# Side-chain substitutions in a minibinder for a Chloroflexota GAF domain-containing protein

Target sequence: MESPLDSGNPPVMLLAAFTEAFPDHVMQFLTRAPGREMWVAASYSSDEAVTLVAPEVEGRATFNLQSAKIKQTITRRPLPRWARYPVGVTMLLVQDGLDLIGLNMLVMGNEPPGPRFDYGSGMAVAALWHDLYQLDYTIDTLIDIVDRTRREYVENNE

Starting binder sequence: MKTFKEIKEEFIEELKEFLKDLGMEVDVEEIIKKYGGEISNPESMELLIKALKKQFKIKKKQLQ

Backbone model:
């Protein structure tokens, strides 16, 4: 039985955007947030940091473990709101035993800008981390992770 | 003046020749379908083909 688009077709512009954002890197991973119109593309980086690009909101942010703990970029600037879900999801997964590695990530999709886009980006990035480590997941397990991220990272002012 | 179908065929042939010169065996129609979706204008097609060529060139360089 052919899967009827669980992966779906990514936006036409995704590959071009990835190539422009990371011109010396091959796009090695492409993951769709289950049940959403959000995708994340990624390549390994030589850094021990993660660079997130969201061209649809003209956003770029780089973080490591230390900066993410205090909700900052590696340049000691507050994380922009669009990045807090992807970064927070990464931090929760690290708390649960995931090894953080350097990645170049680009998020893109058809979710409306604002909270849906931000949440969907978190779903896509959570899925990417699971795919990278060959870990199983369902829509529900990813929703649980992102809901925890909202409570413990995004909406936690401490 | 060329139709979009003719323009699309020219870009696809361009990519096939590029991949042949790189020595890579790739199903070009499958790749276009995967990333191109329902492209209906020449500007989007050109952008996709340029991006694909850059990606394959980087990939070939990394395999050496």
């Amino acid at each position: 039985m052919e899967s009827p688009l669980d992966s779906g077709n990514p936006p036409v512009m995704l590959l071009a955007a990835f190539t422009e954002a990371f011109p010396d890197h091959v796009m090695q991973f492409l993951t769709r947030a289950p049940g959403r119109e959000m995708w994340v593309a990624a390549s390994y980086s030589s850094d021990e940091a993660v660079t997130l690009v969201a061209p649809e909101v003209e956003g770029r942010a780089t973080f490591n473990l230390q900066s993410a703990k205090i909700k900052q970029t590696i340049t000691r600037r507050p994380l922009p709101r669009w990045a807090r879900y992807p970064v927070g999801v990464t931090m929760l997964l690290v708390q649960d035993g995931l090894d953080l590695i350097g990645l170049n990530m680009l998020v893109m999709g058809n979710e409306p800008p604002g909270p849906r886009f931000d949440y969907g980006s978190g779903m896509a990035v959570a899925a990417l981390w699971h795919d990278l480590y060959q870990l199983d997941y369902t829509i529900d397990t990813l929703i649980d992770i992102v809901d925890r991220t909202r409570r413990e990272y995004v909406e936690n002012n401490e | 003046m060329k139709t979009f179908k003719e323009i699309k065929e020219e870009f696809i042939e361009e990519l096939k020749e590029f991949l042949k010169d790189l020595g890579m065996e790739v199903d070009v129609e499958e790749i276009i379908k995967k990333y191109g979706g329902e492209i209906s204008n020449p500007e989007s097609m050109e952008l996709l083909i340029k991006a694909l060529k850059k990606q394959f060139k980087i990939k070939k360089k990394q395999l050496q």

The target is a GAF domain-containing protein from Chloroflexota, possibly just one domain of it. The site spans a loop from N9 to V12, a largely nonpolar helix bearing M13, L15, A16, F18 and T19, a loop from P23 to M27, and the strand residue L30. The 64-residue binder meets it mainly through helix 3, along with helix 2 and the loop between them.

Every structure and binding effect described here is inferred by computation rather than observed in an experiment. Each candidate is made from and compared with the baseline, meaning the best design so far, which at first is the starting binder. Substitutions always refer to the binder.

1. Is K33R, which replaces a helix 2 lysine that only grazes target N9, an upgrade? No, it is predicted to be more of a sidegrade, and the baseline stays. The arginine finds no lasting contact with the target, so exchanging one positive side chain for another at this edge probably matters little.

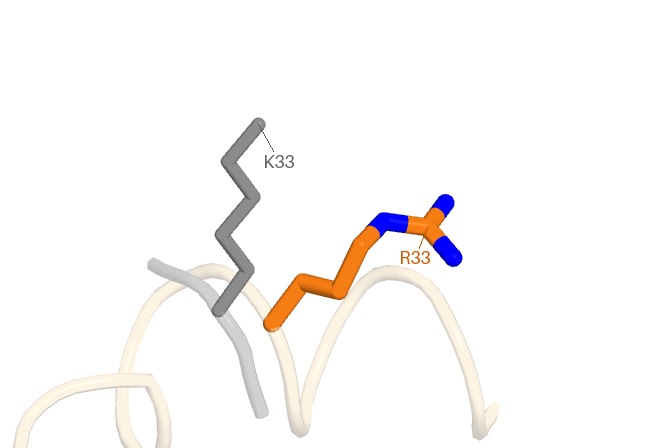
K33R, with no target residue near enough to draw; close-ups show the old side chain in gray, the new one in orange and target residues in blue. In every panel, a dashed line is a polar contact in that particular model; the text goes by what most predictions agree on, which may be fewer bonds.

2. In binder helix 3, L47 rests against target M13, and I58 against target D24, H25 and V26. Does L47F/I58A make the association less stable? Yes, it is predicted to be far less stable, and the pair is dropped. No reliable bound arrangement emerges. The ring may crowd M13, or alanine may leave the target loop uncovered, but the two effects cannot be separated.

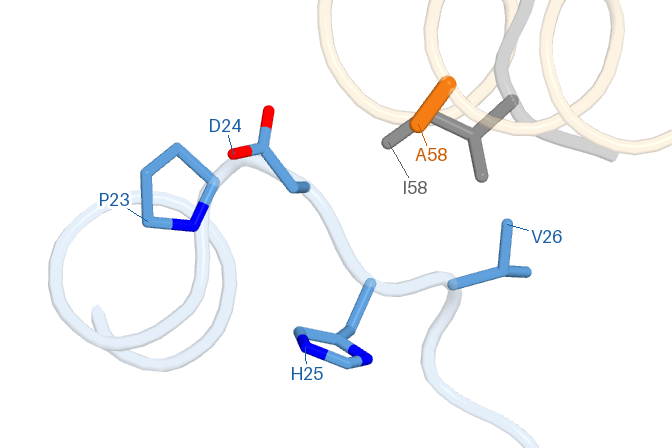
I58A beside target P23, D24, H25 and V26.

3. Does L52A, which shortens a helix 3 leucine touching target L15, give a better binder than the baseline? No, the predicted binding is poorer, so leucine stays. The candidate cannot be placed on the target with confidence. Alanine is probably too short to supply the nonpolar contact that leucine offers L15.

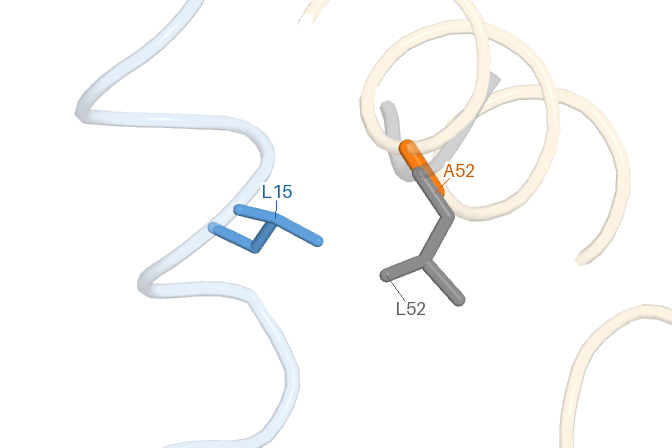
L52A beside target L15.

4. Q55 in binder helix 3 lies against target L15 and V26, and hydrogen-bonds to T19 and the backbone of H25 and M27. Is Q55E an upgrade? No, it is computed to be a large downgrade and is discarded. Its binding geometry is uncertain. Glutamine's amide both donates and accepts hydrogen bonds, whereas glutamate only accepts, so the substitution likely breaks the network and adds a poorly accommodated charge.

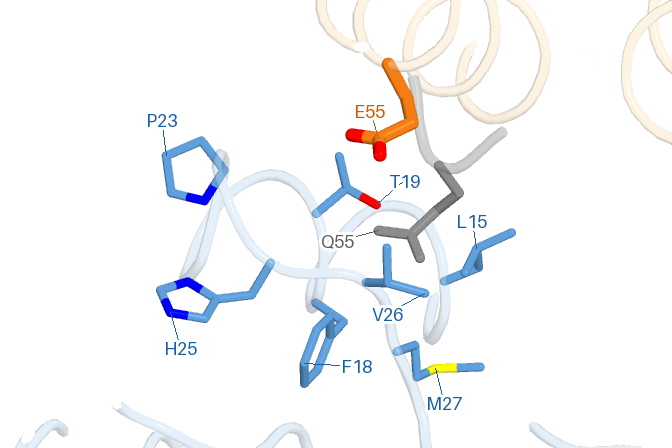
Q55E, overlaid on the earlier design's pose, among target L15, T19, H25, V26 and M27.

5. Does K34F, at a helix 2 lysine that lightly brushes target N9 and P10, make the association less stable? No, the modelled association becomes more stable, and this candidate becomes the baseline. The phenylalanine settles against target P10 and L30. A nonpolar ring plausibly suits their hydrocarbon surfaces better than a flexible, charged lysine does.

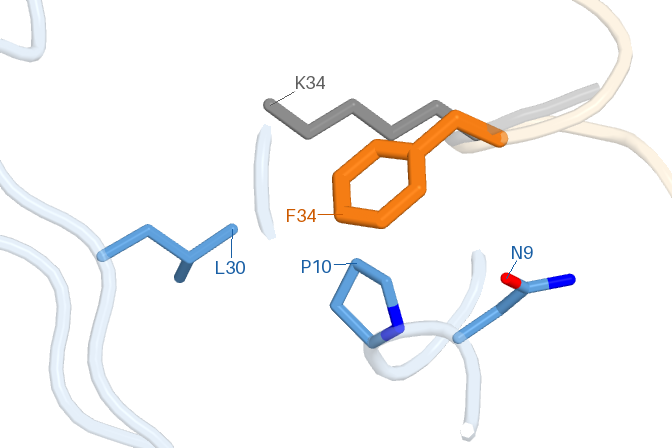
K34F with target N9, P10 and L30.

6. A51 in binder helix 3 sits against target L15 and A16. Is the A51L version a better binder than the baseline? No, it is expected to be a far poorer one, and alanine is kept. Leucine reaches the same residues, but the binder shifts. Binder L47 and L48 now meet target V12, while L47 leaves target M13, and binder F34 and Y35 leave target P10. The added bulk seems to push a close-fitting interface out of register.

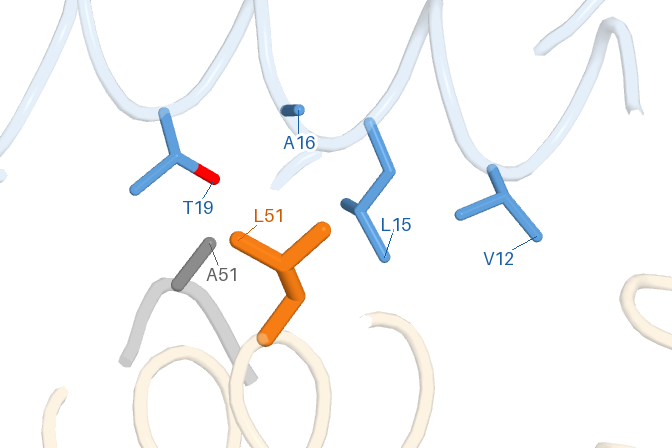
A51L with target V12, L15, A16 and T19.

7. E38 in the binder loop skims target V12, and K54 in helix 3 leans on target T19. Is E38F/K54E an upgrade? No, the prediction is a large downgrade, and neither substitution is kept. There is no dependable model of the complex to explain it. Either the bulky ring in the loop or the charge reversal beside T19 could be responsible.

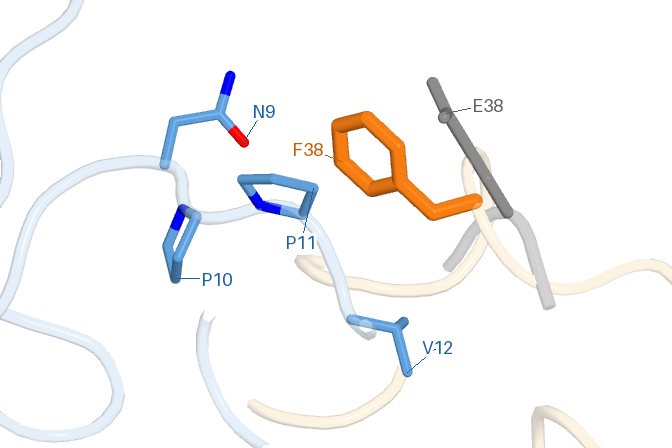
E38F near target N9, P10, P11 and V12.

8. Does Q55K, replacing the glutamine that touches target L15 and V26 and hydrogen-bonds to T19 and the H25 and M27 backbone, destabilize the association? Yes, predicted stability falls sharply, so glutamine stays. The binder finds no convincing position. Lysine donates hydrogen bonds but cannot accept them, the reverse of glutamate, and the two results together suggest a need for a neutral group that does both.

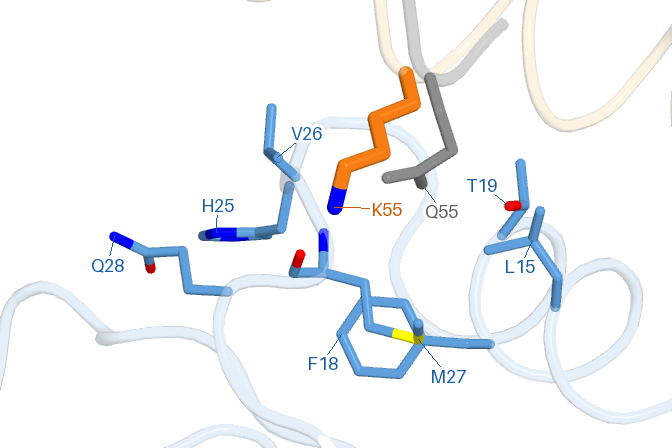
Q55K, overlaid on the earlier design's pose, among target L15, T19, H25, V26 and M27.

9. S44 in binder helix 3 only just reaches target M13. Does the S44E version bind better than the baseline? Yes, it is predicted to be the better binder, and S44E joins K34F in the baseline. The glutamate makes fuller contact with M13. Since methionine is uncharged, the benefit probably comes from the longer side chain's reach, though glutamate's greater tendency to form helices may also help.

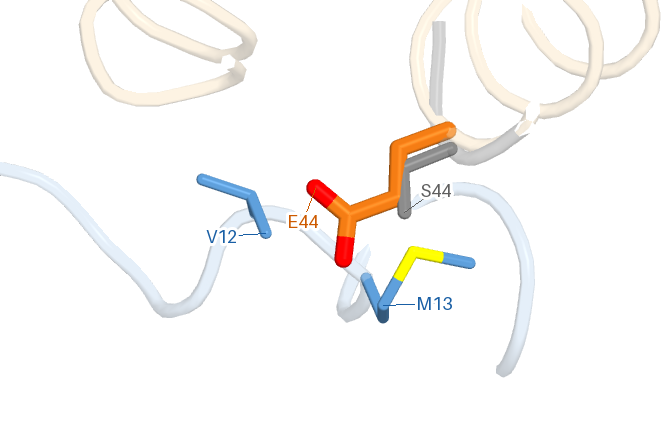
S44E with target V12 and M13.

10. In binder helix 2, F34 covers target N9, P10 and L30, while Y35 meets target P10, L15 and M27. Is F34D/Y35F an upgrade? No, it is modelled as a large downgrade and is set aside. F35 keeps the tyrosine's partners, but D34 loses L30 and only grazes N9 and P10, and binder E44 slips off target M13. Losing the ring at position 34 looks the likelier cause, although this pair does not isolate it.

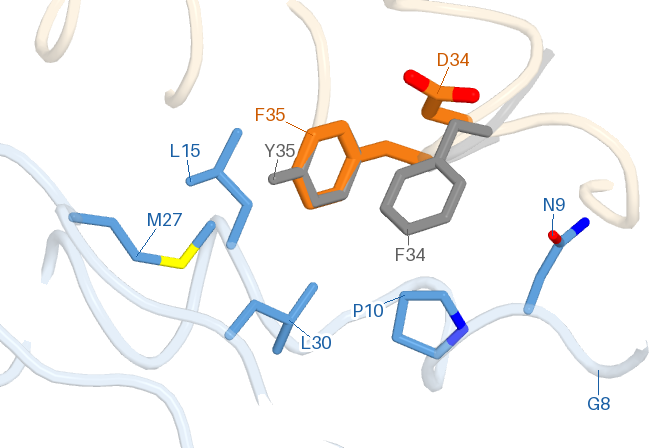
F34D/Y35F with target N9, P10, L15, M27 and L30.

11. In binder helix 3, L52 contacts target L15, and K54 lies along target T19 and P23. Does L52F/K54E make the association less stable? Yes, the computed association is much less stable, and the baseline is unchanged. No trustworthy arrangement results. Crowding by the ring and reversal of the lysine's charge are both possible causes, and this candidate cannot distinguish them.

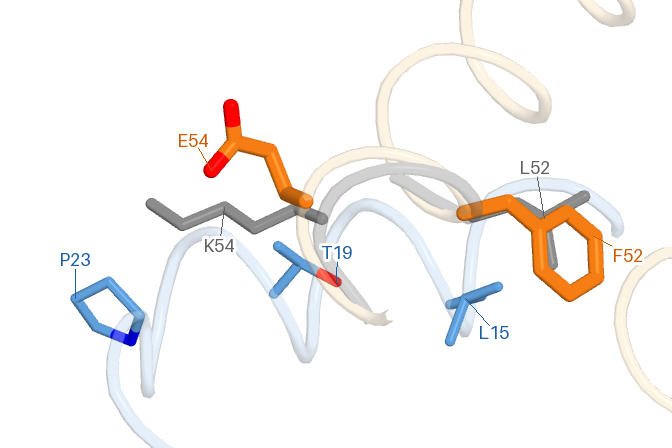
L52F/K54E with target L15, T19 and P23.

12. Does L52F alone, replacing the leucine against target L15, give a better binder than the baseline? No, binding is predicted to be far poorer, and leucine stays. Again the binder cannot be placed reliably. L52F is therefore enough to cause a large loss, which leaves the effect of K54E unresolved. With alanine also unfavorable, position 52 appears to need something close to leucine's size and shape.

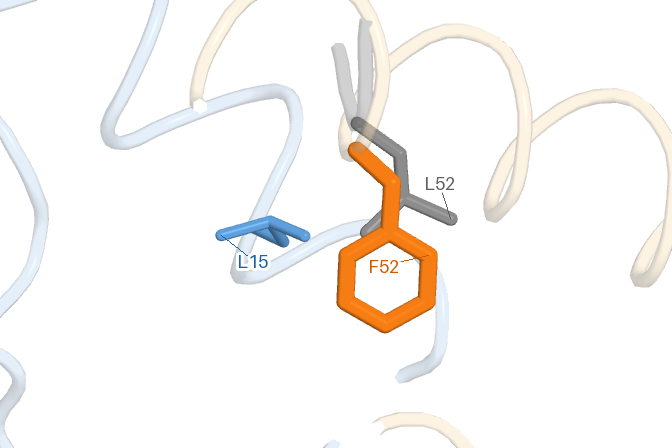
L52F beside target L15.

13. Is L52I/I58V an upgrade, given that binder L52 touches target L15 and binder I58 touches target D24, H25 and V26? No, it is a large predicted downgrade and is not carried forward. Both new residues keep those partners, but contacts elsewhere rearrange. Binder F34 and Y35 lose target P10, and binder I39 loses target V12. Meanwhile binder E44 gains target V12, binder K59 gains target V26, and a backbone hydrogen bond links binder E38 to target N9. Small changes of shape may spread across this interface, though neither substitution can be blamed alone.

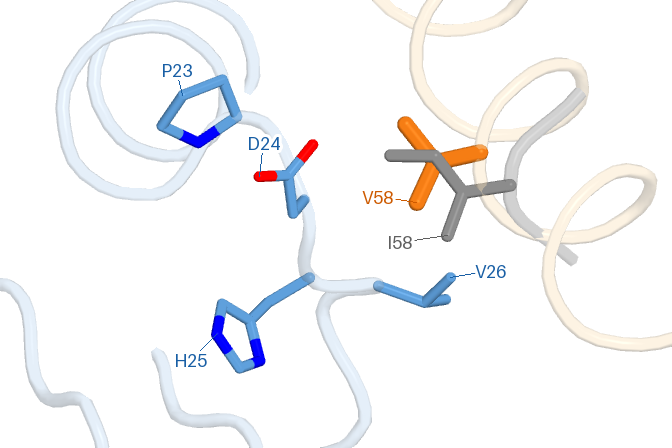
I58V with target P23, D24, H25 and V26.

14. Binder F34 lies over target N9, P10 and L30, and binder E44 against target M13. Does F34Y/E44D make the association less stable? Yes, it is expected to be less stable, so the baseline holds. Tyrosine keeps the ring's contacts and adds target P4, while aspartate hardly reaches M13. That fits the idea that length matters at position 44, but a cost from the tyrosine hydroxyl cannot be excluded.

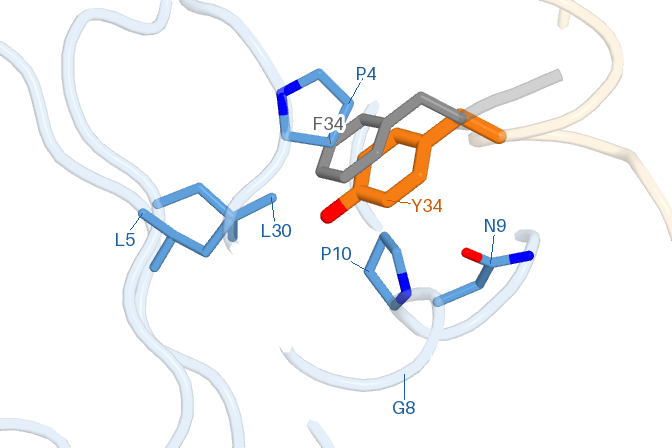
F34Y with target P4, N9, P10 and L30.

15. E30 in binder helix 2 has no consistent contact with the target. Is the E30S version a better binder than the baseline? No, the two are predicted to be on par, and glutamate is retained. Serine does not engage the target either, which probably explains why removing this charge makes so little difference.

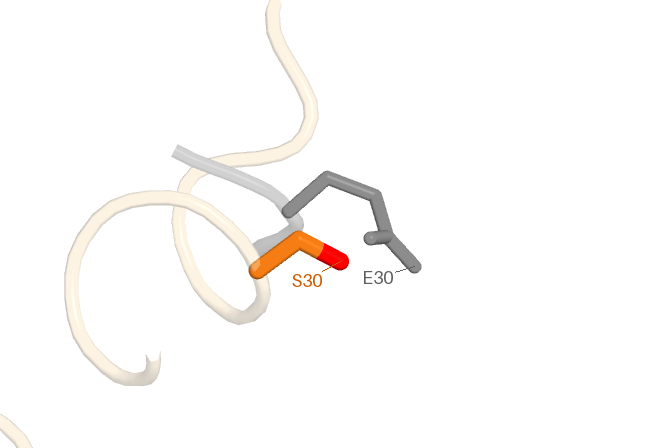
E30S, with no target residue close enough to be shown.

16. E38 in the binder loop brushes target S7 and V12, and L48 in helix 3 presses against target L15. Is E38T/L48M an upgrade? No, it is computed to be a large downgrade, and both substitutions are dropped. Threonine makes no lasting contact, and methionine only skims V12 and L15. Binder Y35 also loses target P10, and binder E44 loses target M13. Looser packing around L15 is a plausible cause, though the loop substitution may contribute.

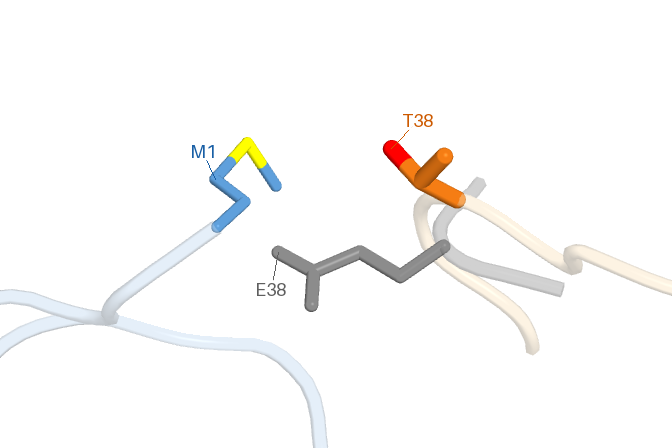
E38T, with the old binder overlaid on the new pose and target M1 drawn.

17. Binder Y35 meets target P10, L15 and M27, and binder I58 meets target D24, H25 and V26. Does Y35F/I58L make the association less stable? No, the predicted association becomes more stable, and both substitutions enter the baseline. F35 keeps the same partners, L58 keeps D24 and H25 but not V26, and binder K54 gains a hydrogen bond to the backbone of target P23. Removing the hydroxyl may suit the ring's nonpolar surroundings, or leucine may seat helix 3 better against the target loop, but neither substitution is tested alone.

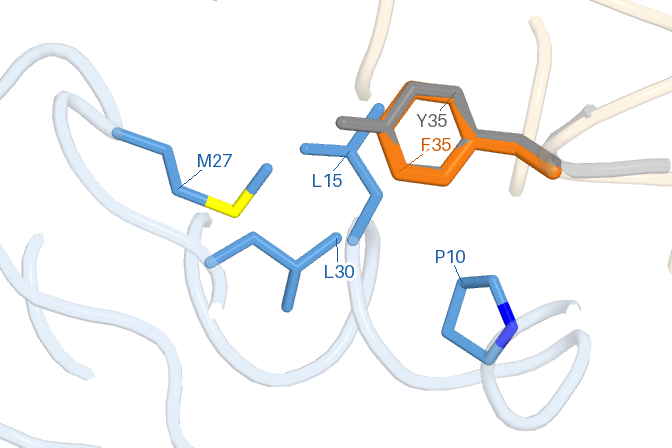
Y35F with target P10, L15, M27 and L30.

The best design overall carries K34F/Y35F/S44E/I58L. It is predicted to bind far better than the starting binder, and its interface is modelled with confidence.

Final binder sequence: MKTFKEIKEEFIEELKEFLKDLGMEVDVEEIIKFFGGEISNPEEMELLIKALKKQFKLKKKQLQ

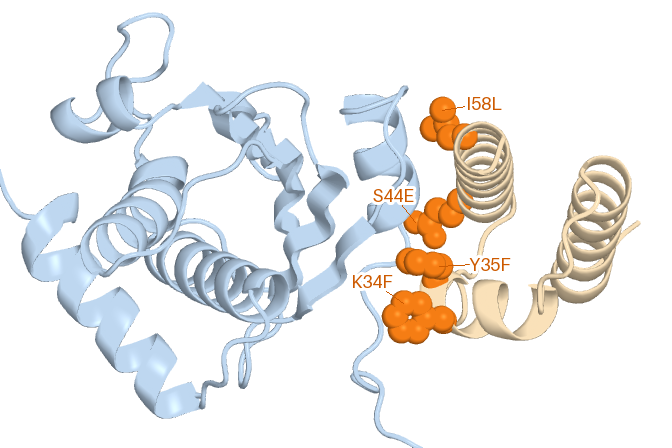
The whole final complex, with the target in pale blue, the binder in pale orange and the side chains that differ from the start as orange spheres.

What does this target want from a binder? The predictions favor a closely fitted nonpolar surface around target L15, supplied by binder F35, L48, A51 and L52, with a small side chain at position 51 and leucine at 52. Beside it they favor glutamine at binder position 55, whose neutral amide hydrogen-bonds to target T19 and the backbone of H25 and M27.

Around that center, the predictions favor phenylalanine at binder position 34 over target P10 and L30, and a side chain with glutamate's reach at binder position 44 against target M13. Binder F35 and L58 are favored as a pair, with the leucine against target D24 and H25. Binder I39 on target V12, binder K54 on target T19 and P23, and binder Q62 on target V26 complete the interface, while the substitutions tried at binder positions 30 and 33 make little difference.

The predictions argue most clearly against leucine's bulk at binder position 51, a much smaller or larger residue at 52, and either charge at 55. Aspartate at 34 or 44, glutamate at 54, isoleucine at 52, shorter residues at 58, and the substitutions tried at 38, 47 and 48 also call for caution, though each appears only as half of an unfavorable pair.